# Substitutions in a minibinder against a Coriobacteriaceae endonuclease

The target was an endonuclease from Coriobacteriaceae, or possibly one domain of it.

Target sequence: MPEQETTYSIAMLAAVRYLSELGYENISEDGFSCDEGAVQIVANNGGIAHLVIARAKRTRGAVTKPAESEAKMRRIAMAYLIEHPEAPELQFHIIEALVGEHATVTINASMCAYHWER

The site combined a strand segment (target T104 to M111), the loop after it, and a helix carrying Y18, E21 and L22, followed by G23 and Y24. The binder had 68 residues and faced this site mainly with its first strand and first helix.

Starting binder: QSYNYKINFQKIADGDSSKLIAELFLKKDGDPEEVLVRRIEAENPSPEETKEIFKEMIELGDELLKKQ

Predicted structure:
């Protein structure tokens, strides 16, 4: 769907820009996918692998904090560690681009939404 | 018992002005309740100010975990 691809592009651009503003380096837009789901961005900072869910949604009023199921995040983290056994620690982040009318975009982020310890 | 922290950011843009709201929560593993321990609001923050706020939140979060 063209609208869905445009929303994805907005989410990705907003997330990469925001992570850079926060001081993250080595940002990979290749992401990571497994049977439980996908993250759109992987970044490495300070010896920690940062798995980032990047998405966009329309806002119609009240702004809510980004959320994702802890059980789902745990399963994705396990899958990532199987493929990347060198990673000592994982953190999940959720970055939402809130798209309003007239193409305005607001960033709403939940940093460290989930921690995985080996 | 294990504790973790989470940092919520919201960057609200309105024309040429912006507002950043940053909140640090402390969470006990297995407990759905989150405790707000620090809130910082900044008007028209520069990228450097945004980075400094995030660093402050991380440092406070790490320190709080040591006390648990």
């Amino acid at each position: 769907m063209p609208e869905q691809e445009t929303t994805y592009s907005i989410a990705m651009l907003a997330a990469v820009r925001y992570l850079s503003e926060l001081g993250y380096e080595n940002i990979s837009e290749d992401g990571f996918s497994c049977d439980e789901g996908a993250v759109q961005i992987v970044a490495n900072n300070g010896g920690i692998a940062h798995l980032v869910i990047a998405r966009a949604k329309r806002t119609r009023g009240a702004v809510t904090k980004p959320a994702e199921s802890e059980a789902k995040m745990r399963r994705i983290a396990m899958a990532y560690l199987i493929e990347h056994p060198e990673a000592p620690e994982l953190q999940f982040h959720i970055i939402e681009a809130l798209v309003g009318e007239h193409a305005t975009v607001t960033i709403n982020a939940s940093m460290c939404a989930y921690h995985w310890e080996r | 018992q294990s504790y973790n922290y989470k940092i919520n950011f919201q960057k609200i843009a309105d024309g040429d002005s912006s507002k950043l709201i940053a909140e640090l929560f402390l969470k006990k593993d297995g407990d759905p309740e989150e405790v707000l321990v620090r809130r910082i609001e900044a008007e028209n923050p520069s990228p450097e100010e945004t980075k400094e706020i995030f660093k402050e939140m991380i440092e406070l979060g790490d320190e709080l975990l040591k006390k648990q």

All structures and outcomes here were computed from models, and none was measured. Each mutant was compared with the parent sequence, meaning the best design at that point.

## Y5N

Binder Y5, in the first strand, only grazed target C112. For the binder carrying Y5N, predicted association was strongly disfavored relative to the parent sequence, and the substitution was dropped. The mutant could not be placed reliably on the target. So slight a contact hardly explains this, although the ring may have supported the binder's own structure.

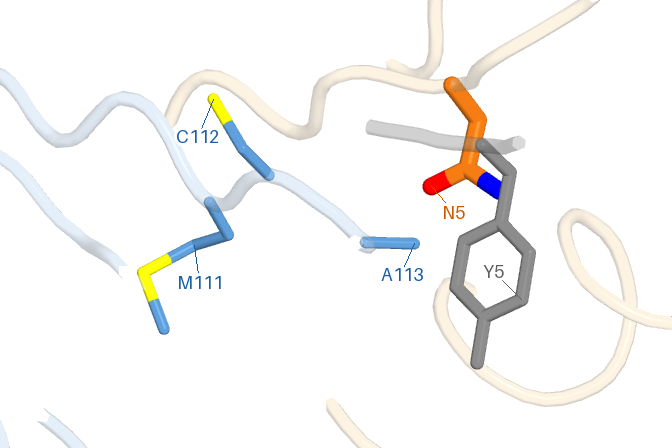
Y5N near target M111, C112 and A113, with the old side chain in gray, the new one in orange and target residues in blue. In every panel, a dashed line is a polar contact in that particular model; the description keeps to bonds found in a majority of the models.

## F9E

Further along the strand, binder F9 lay against target Y18 and M111 and made a backbone hydrogen bond with A109. The F9E mutant was predicted to associate more readily, and it became the parent sequence.

Glutamate kept the backbone bond and the packing with Y18, and added a hydrogen bond to that tyrosine, the likely source of the gain. Elsewhere, binder K51 picked up target G23, while binder N8 lost its contact with target K65 and binder K27 its salt bridge to target E70.

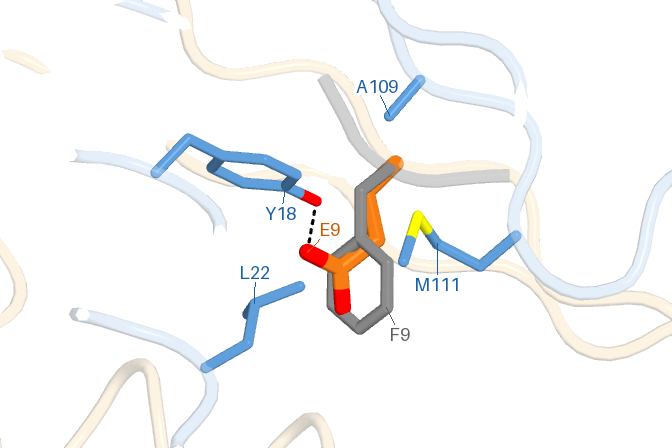
F9E beside target Y18, L22, A109 and M111.

## K11M

Binder K11, also in the first strand, formed a salt bridge with target E21 and a backbone hydrogen bond with I107. K11M gave a large loss in predicted affinity and was discarded. Methionine retained the backbone bond and packed against I107, but that apparently could not make up for losing the charge pair.

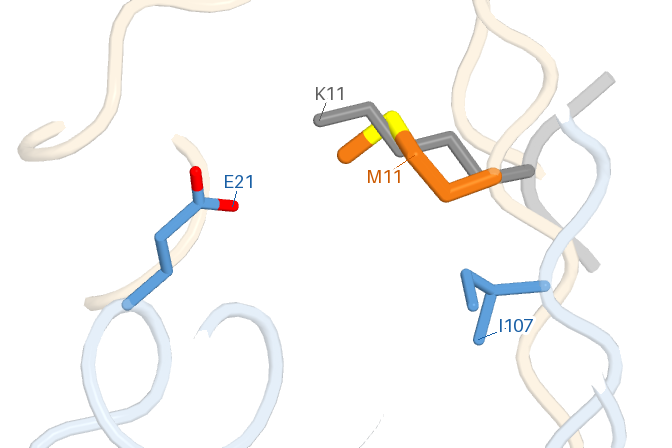
K11M with target E21 and I107.

## K51R

In the binder's first helix, K51 rested against target L22 and G23. With K51R, modelled association was far less favorable than for the parent sequence, so lysine stayed. No dependable bound arrangement emerged. Since the charge was conserved, the bulkier guanidinium group may have fitted poorly at the end of the target helix.

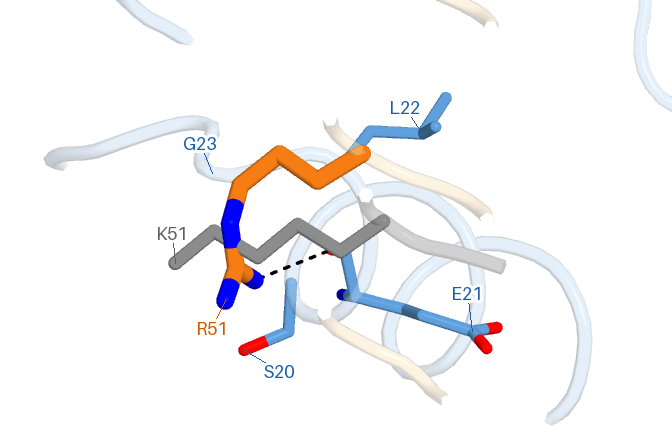
K51R near target S20, E21, L22 and G23.

## K51H

The same lysine, next to target L22 and G23, was then changed to histidine. This mutant was expected to bind more readily than the parent sequence, and K51H was carried forward with F9E.

Histidine touched the same two residues, and the salt bridge from binder K27 to target E70 returned. A compact ring may have suited this spot, but the local contacts offered no clear explanation.

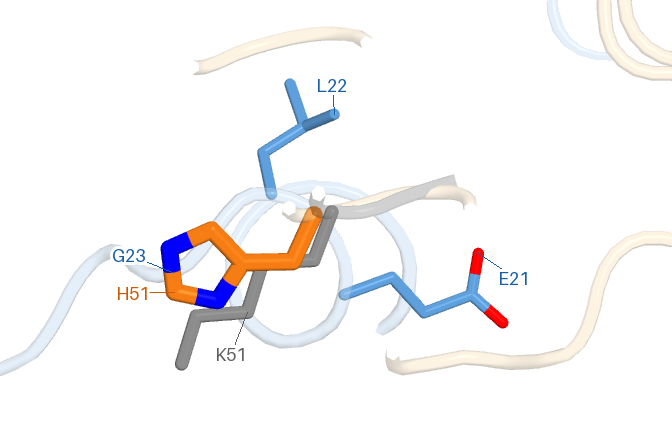
K51H alongside target E21, L22 and G23.

## K11H

Histidine next replaced binder K11, the partner of target E21 and I107. The computed affinity fell sharply, and the parent sequence was retained. The backbone bond to I107 survived and binder Y5 gained contact with target C112, but the salt bridge disappeared. Histidine is shorter than lysine and mostly neutral, which probably made it a poor partner for E21.

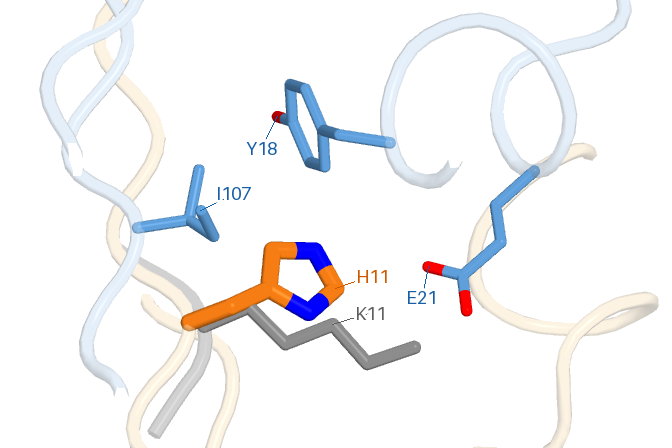
K11H with target Y18, E21 and I107.

## I12V

Binder I12, in the first strand, sat against target T106. For the I12V mutant, association was predicted to be heavily disfavored, and isoleucine was kept. The model found no convincing placement. Valine is only one carbon smaller and also suits strands, so the lone T106 contact did not account for an effect this large.

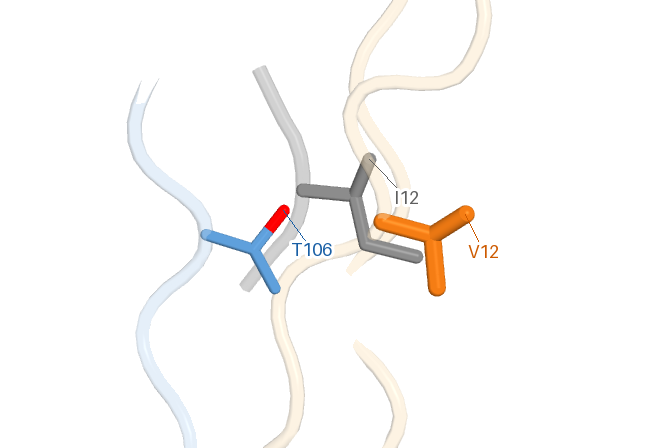
I12V near target T106, with the mutant laid onto the earlier design's pose.

## K11Y

K11Y put an aromatic ring where the binder's lysine had paired with target E21 and bonded to the I107 backbone. The mutant was predicted to associate much less readily than the parent sequence and was set aside.

Tyrosine kept only the backbone bond. The hydrogen bond from binder N8 to target S110 also went, as did the salt bridge from binder K27 to target E70. In this background, giving up the E21 charge pair again seemed costly.

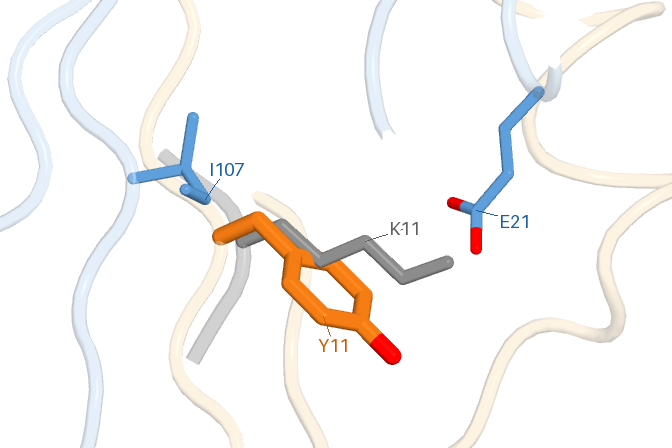
K11Y beside target E21 and I107.

## F54H

Binder F54, in the first helix, nestled against target L22, Y24 and M111. F54H brought a gain in predicted affinity and joined F9E and K51H in the parent sequence.

Histidine preserved all three contacts and added a hydrogen bond to Y24. It probably suited this patch by offering both a flat ring for packing and a polar nitrogen. Packing also increased along the strand: binder Y5 met target C112, binder E9 met target M111, and binder K11 met target Y18. Binder N8 lost its hydrogen bond to target S110.

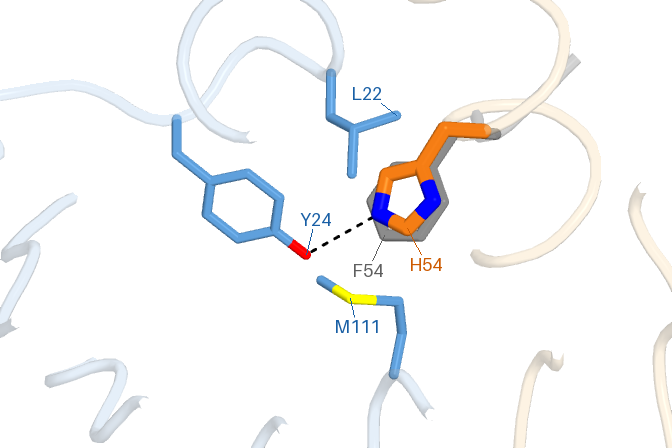
F54H among target L22, Y24 and M111.

## I12V again

Binder I12 now only brushed target V105 and T106. With I12V, predicted association was on par with the parent sequence, which stayed unchanged. Valine packed against T106. A substitution that had been very damaging was now tolerated, perhaps because the interface with binder H54 depended less on this end of the strand.

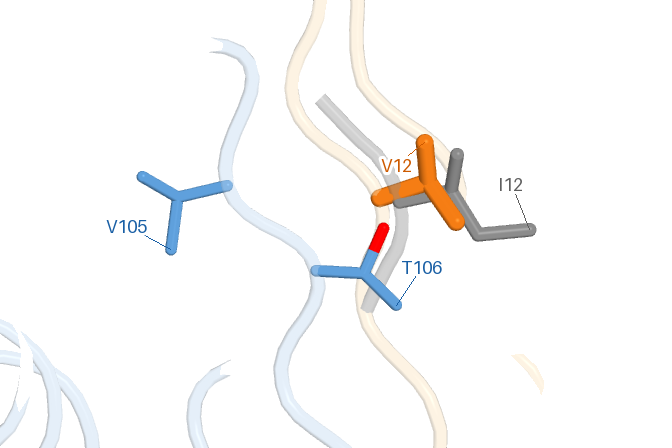
I12V with target V105 and T106.

## K11Y again

By now binder K11 lay against target Y18, besides making its E21 salt bridge and I107 backbone bond. The K11Y mutant was expected to associate about as readily as the parent sequence and was not adopted.

Tyrosine lost the salt bridge and kept the backbone bond as before, but this time it packed against Y18 and I107. That packing plausibly compensated. F54H was the only sequence difference between the two K11Y mutants, so a helix residue had changed what the strand could tolerate.

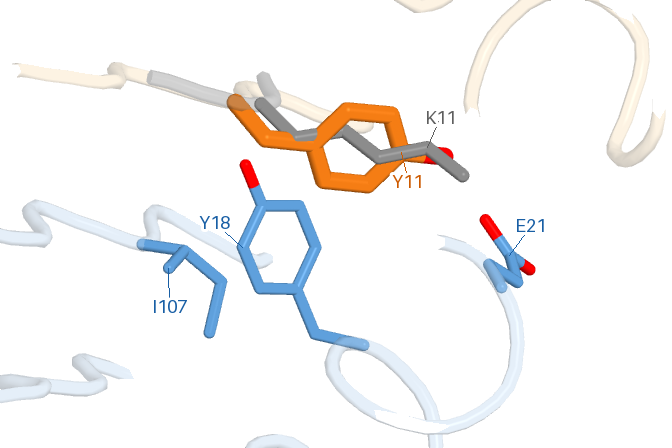
K11Y near target Y18, E21 and I107.

## E9R

Binder E9 hydrogen-bonded to target Y18, packed against Y18 and M111, and paired with the A109 backbone. E9R caused a steep drop in computed affinity and was rejected. No reliable complex was obtained. Arginine reverses the charge, adds length and is a donor rather than an acceptor, so it probably could not reproduce glutamate's interaction with Y18.

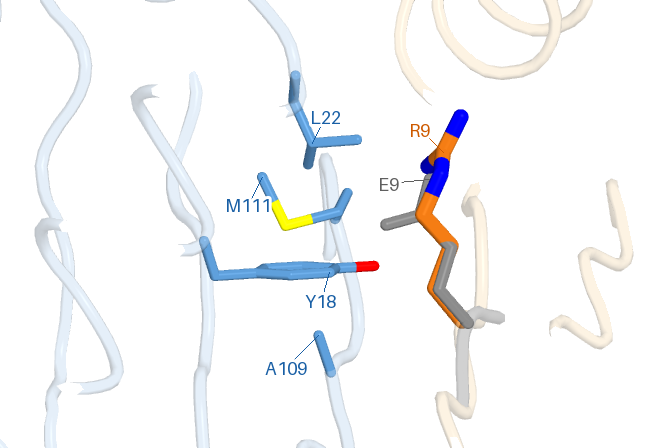
E9R with target Y18, L22, A109 and M111.

## E9F

E9F restored the starting residue at the binder position facing target Y18, A109 and M111. Modelled association was much weaker than for the parent sequence, and glutamate remained. The mutant had no trustworthy binding mode, although the starting design had accommodated phenylalanine. Losing the Y18 hydrogen bond may have mattered more with histidines at binder positions 51 and 54.

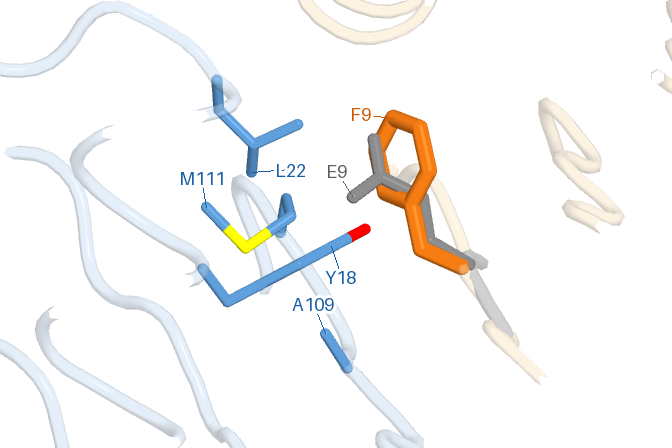
E9F near target Y18, L22, A109 and M111.

## I7A

Binder I7, in the first strand, made a backbone hydrogen bond with target M111. The I7A mutant was predicted to bind far less readily than the parent sequence and was dropped. Its position on the target was uncertain. Alanine can make the same backbone bond, so the cause may have been its smaller size or weaker preference for strands.

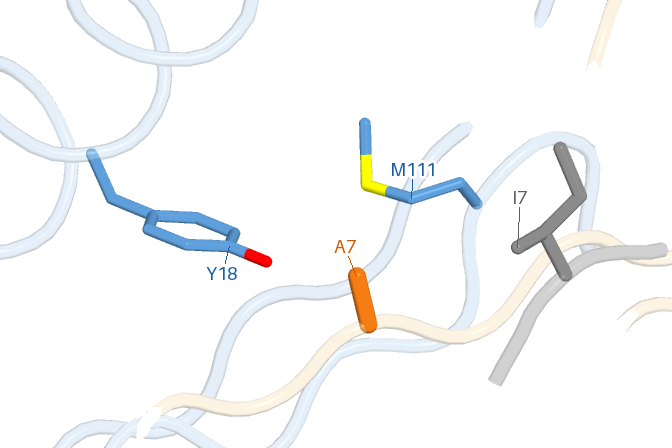
I7A near target Y18 and M111, with the mutant superimposed on the earlier design's pose.

## H54I

Binder H54 contacted target L22, Y24 and M111 and hydrogen-bonded to Y24. H54I produced a large predicted loss of affinity, so histidine was kept. The model did not settle on a credible complex. Isoleucine has neither a ring nor a polar group, and its branching near the backbone may also have fitted poorly.

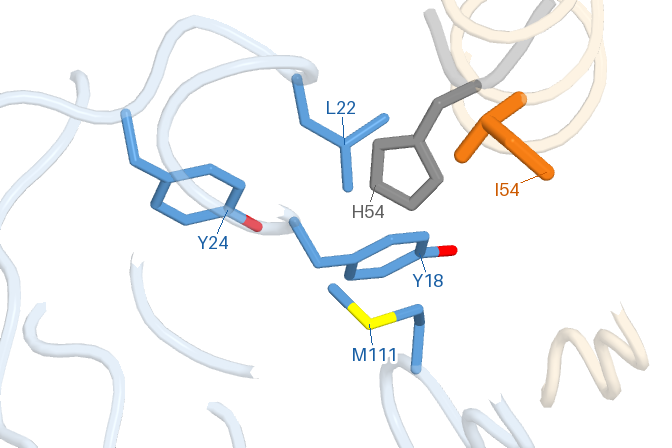
H54I among target Y18, L22, Y24 and M111.

## H54L

Leucine then replaced the same histidine against target L22, Y24 and M111. For this binder, computed association was strongly disfavored, and the parent sequence stood. Again there was no dependable placement. Leucine is comfortable in helices, so the two aliphatic mutants together suggested a need for a flat ring, which phenylalanine and histidine both supply.

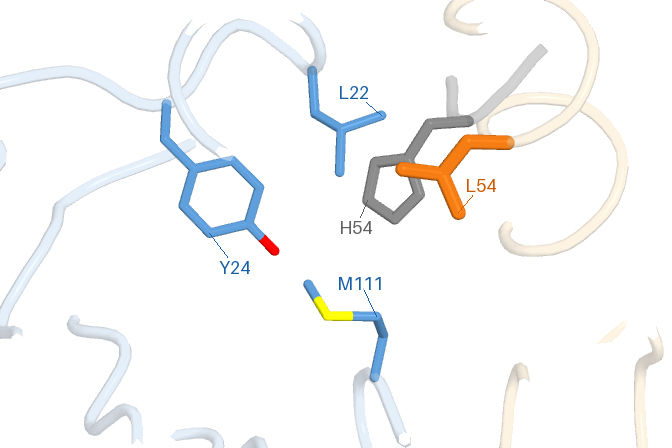
H54L beside target L22, Y24 and M111.

## E9Y

Tyrosine replaced binder E9, which hydrogen-bonded to target Y18 and also contacted A109 and M111. The mutant was predicted to associate much less readily than the parent sequence and was discarded.

Tyrosine kept the A109 backbone bond and packed against Y18, L22 and M111, while binder N8 regained its bond to target S110. Despite its hydroxyl, it made no hydrogen bond to Y18. Broader packing apparently could not replace a well-placed carboxylate.

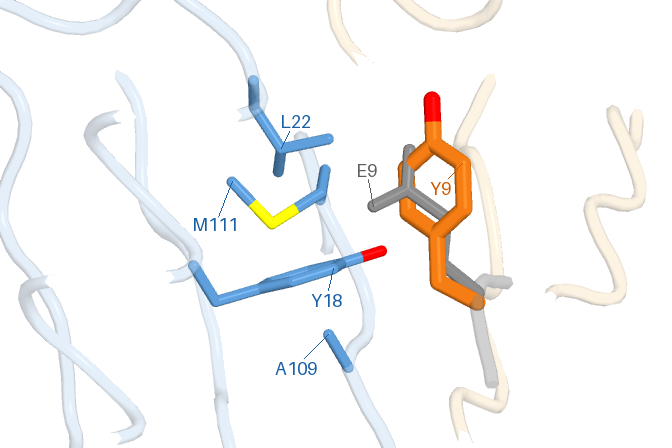
E9Y alongside target Y18, L22, A109 and M111.

## I7Q

Binder I7, paired through its backbone with target M111, was changed to glutamine. Predicted affinity dropped greatly, and isoleucine stayed. Glutamine kept the backbone bond and even added packing against M111, so the contacts did not explain the loss. As with alanine, the strand may have missed a branched hydrophobic side chain.

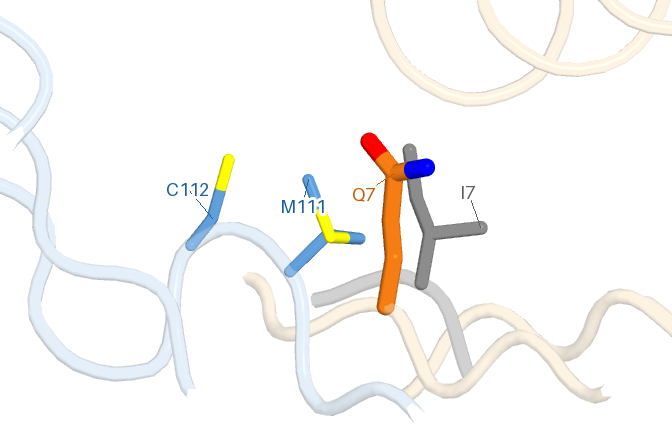
I7Q with target M111 and C112.

## H51K

H51K restored the starting lysine where binder H51 touched target L22 and G23 and by now made a backbone hydrogen bond with E21. Predicted association was about level with the parent sequence, which kept histidine.

Lysine maintained the packing and lost the backbone bond, while binder T50 gained a hydrogen bond to target E21. That exchange may have evened things out, and histidine's earlier advantage appeared to depend on the background.

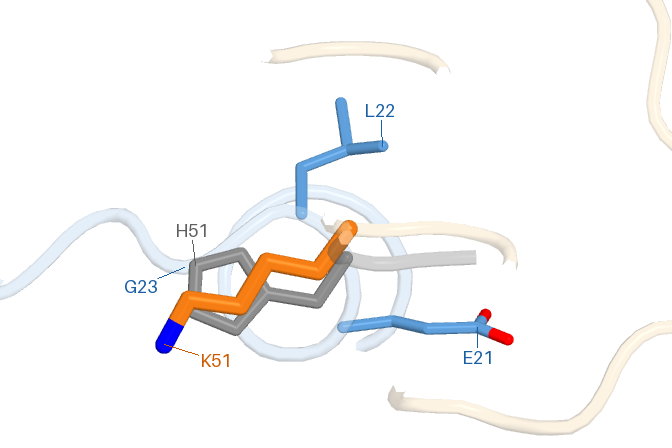
H51K near target E21, L22 and G23.

## The final design and what the target favored

The best design carried F9E, K51H and F54H. It was predicted to bind far better than the starting binder, with a confidently modelled interface.

Final binder: QSYNYKINEQKIADGDSSKLIAELFLKKDGDPEEVLVRRIEAENPSPEETHEIHKEMIELGDELLKKQ

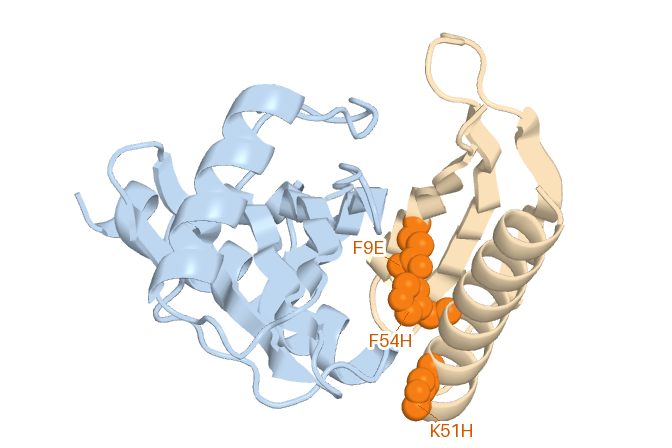
The whole final complex, with the target in pale blue, the binder in pale orange and the side chains changed by F9E, K51H and F54H as orange spheres.

The predictions favored a binder strand paired with the target's strand, through backbone hydrogen bonds from binder I7, E9, K11 and A13 to target M111, A109, I107 and V105, respectively. Binder N4 and Y5 met the target loop at H115, Y5 also touched C112, and binder Q10 hydrogen-bonded to target N108.

The clearest preferences were for side chains that both packed against a target tyrosine and hydrogen-bonded to it: glutamate at binder position 9 for Y18, and histidine at position 54 for Y24. Lysine was the most dependable choice at position 11, opposite target E21, and tyrosine matched it only with H54 present. Position 51 accepted histidine or, in the final background, lysine against target L22 and G23.

The models argued against arginine, phenylalanine or tyrosine at binder position 9, isoleucine or leucine at 54, arginine at 51, and methionine or histidine at 11. They also favored keeping binder Y5 and I7 despite their modest side-chain contacts with the target, and tolerated valine at position 12 only once H54 was in place.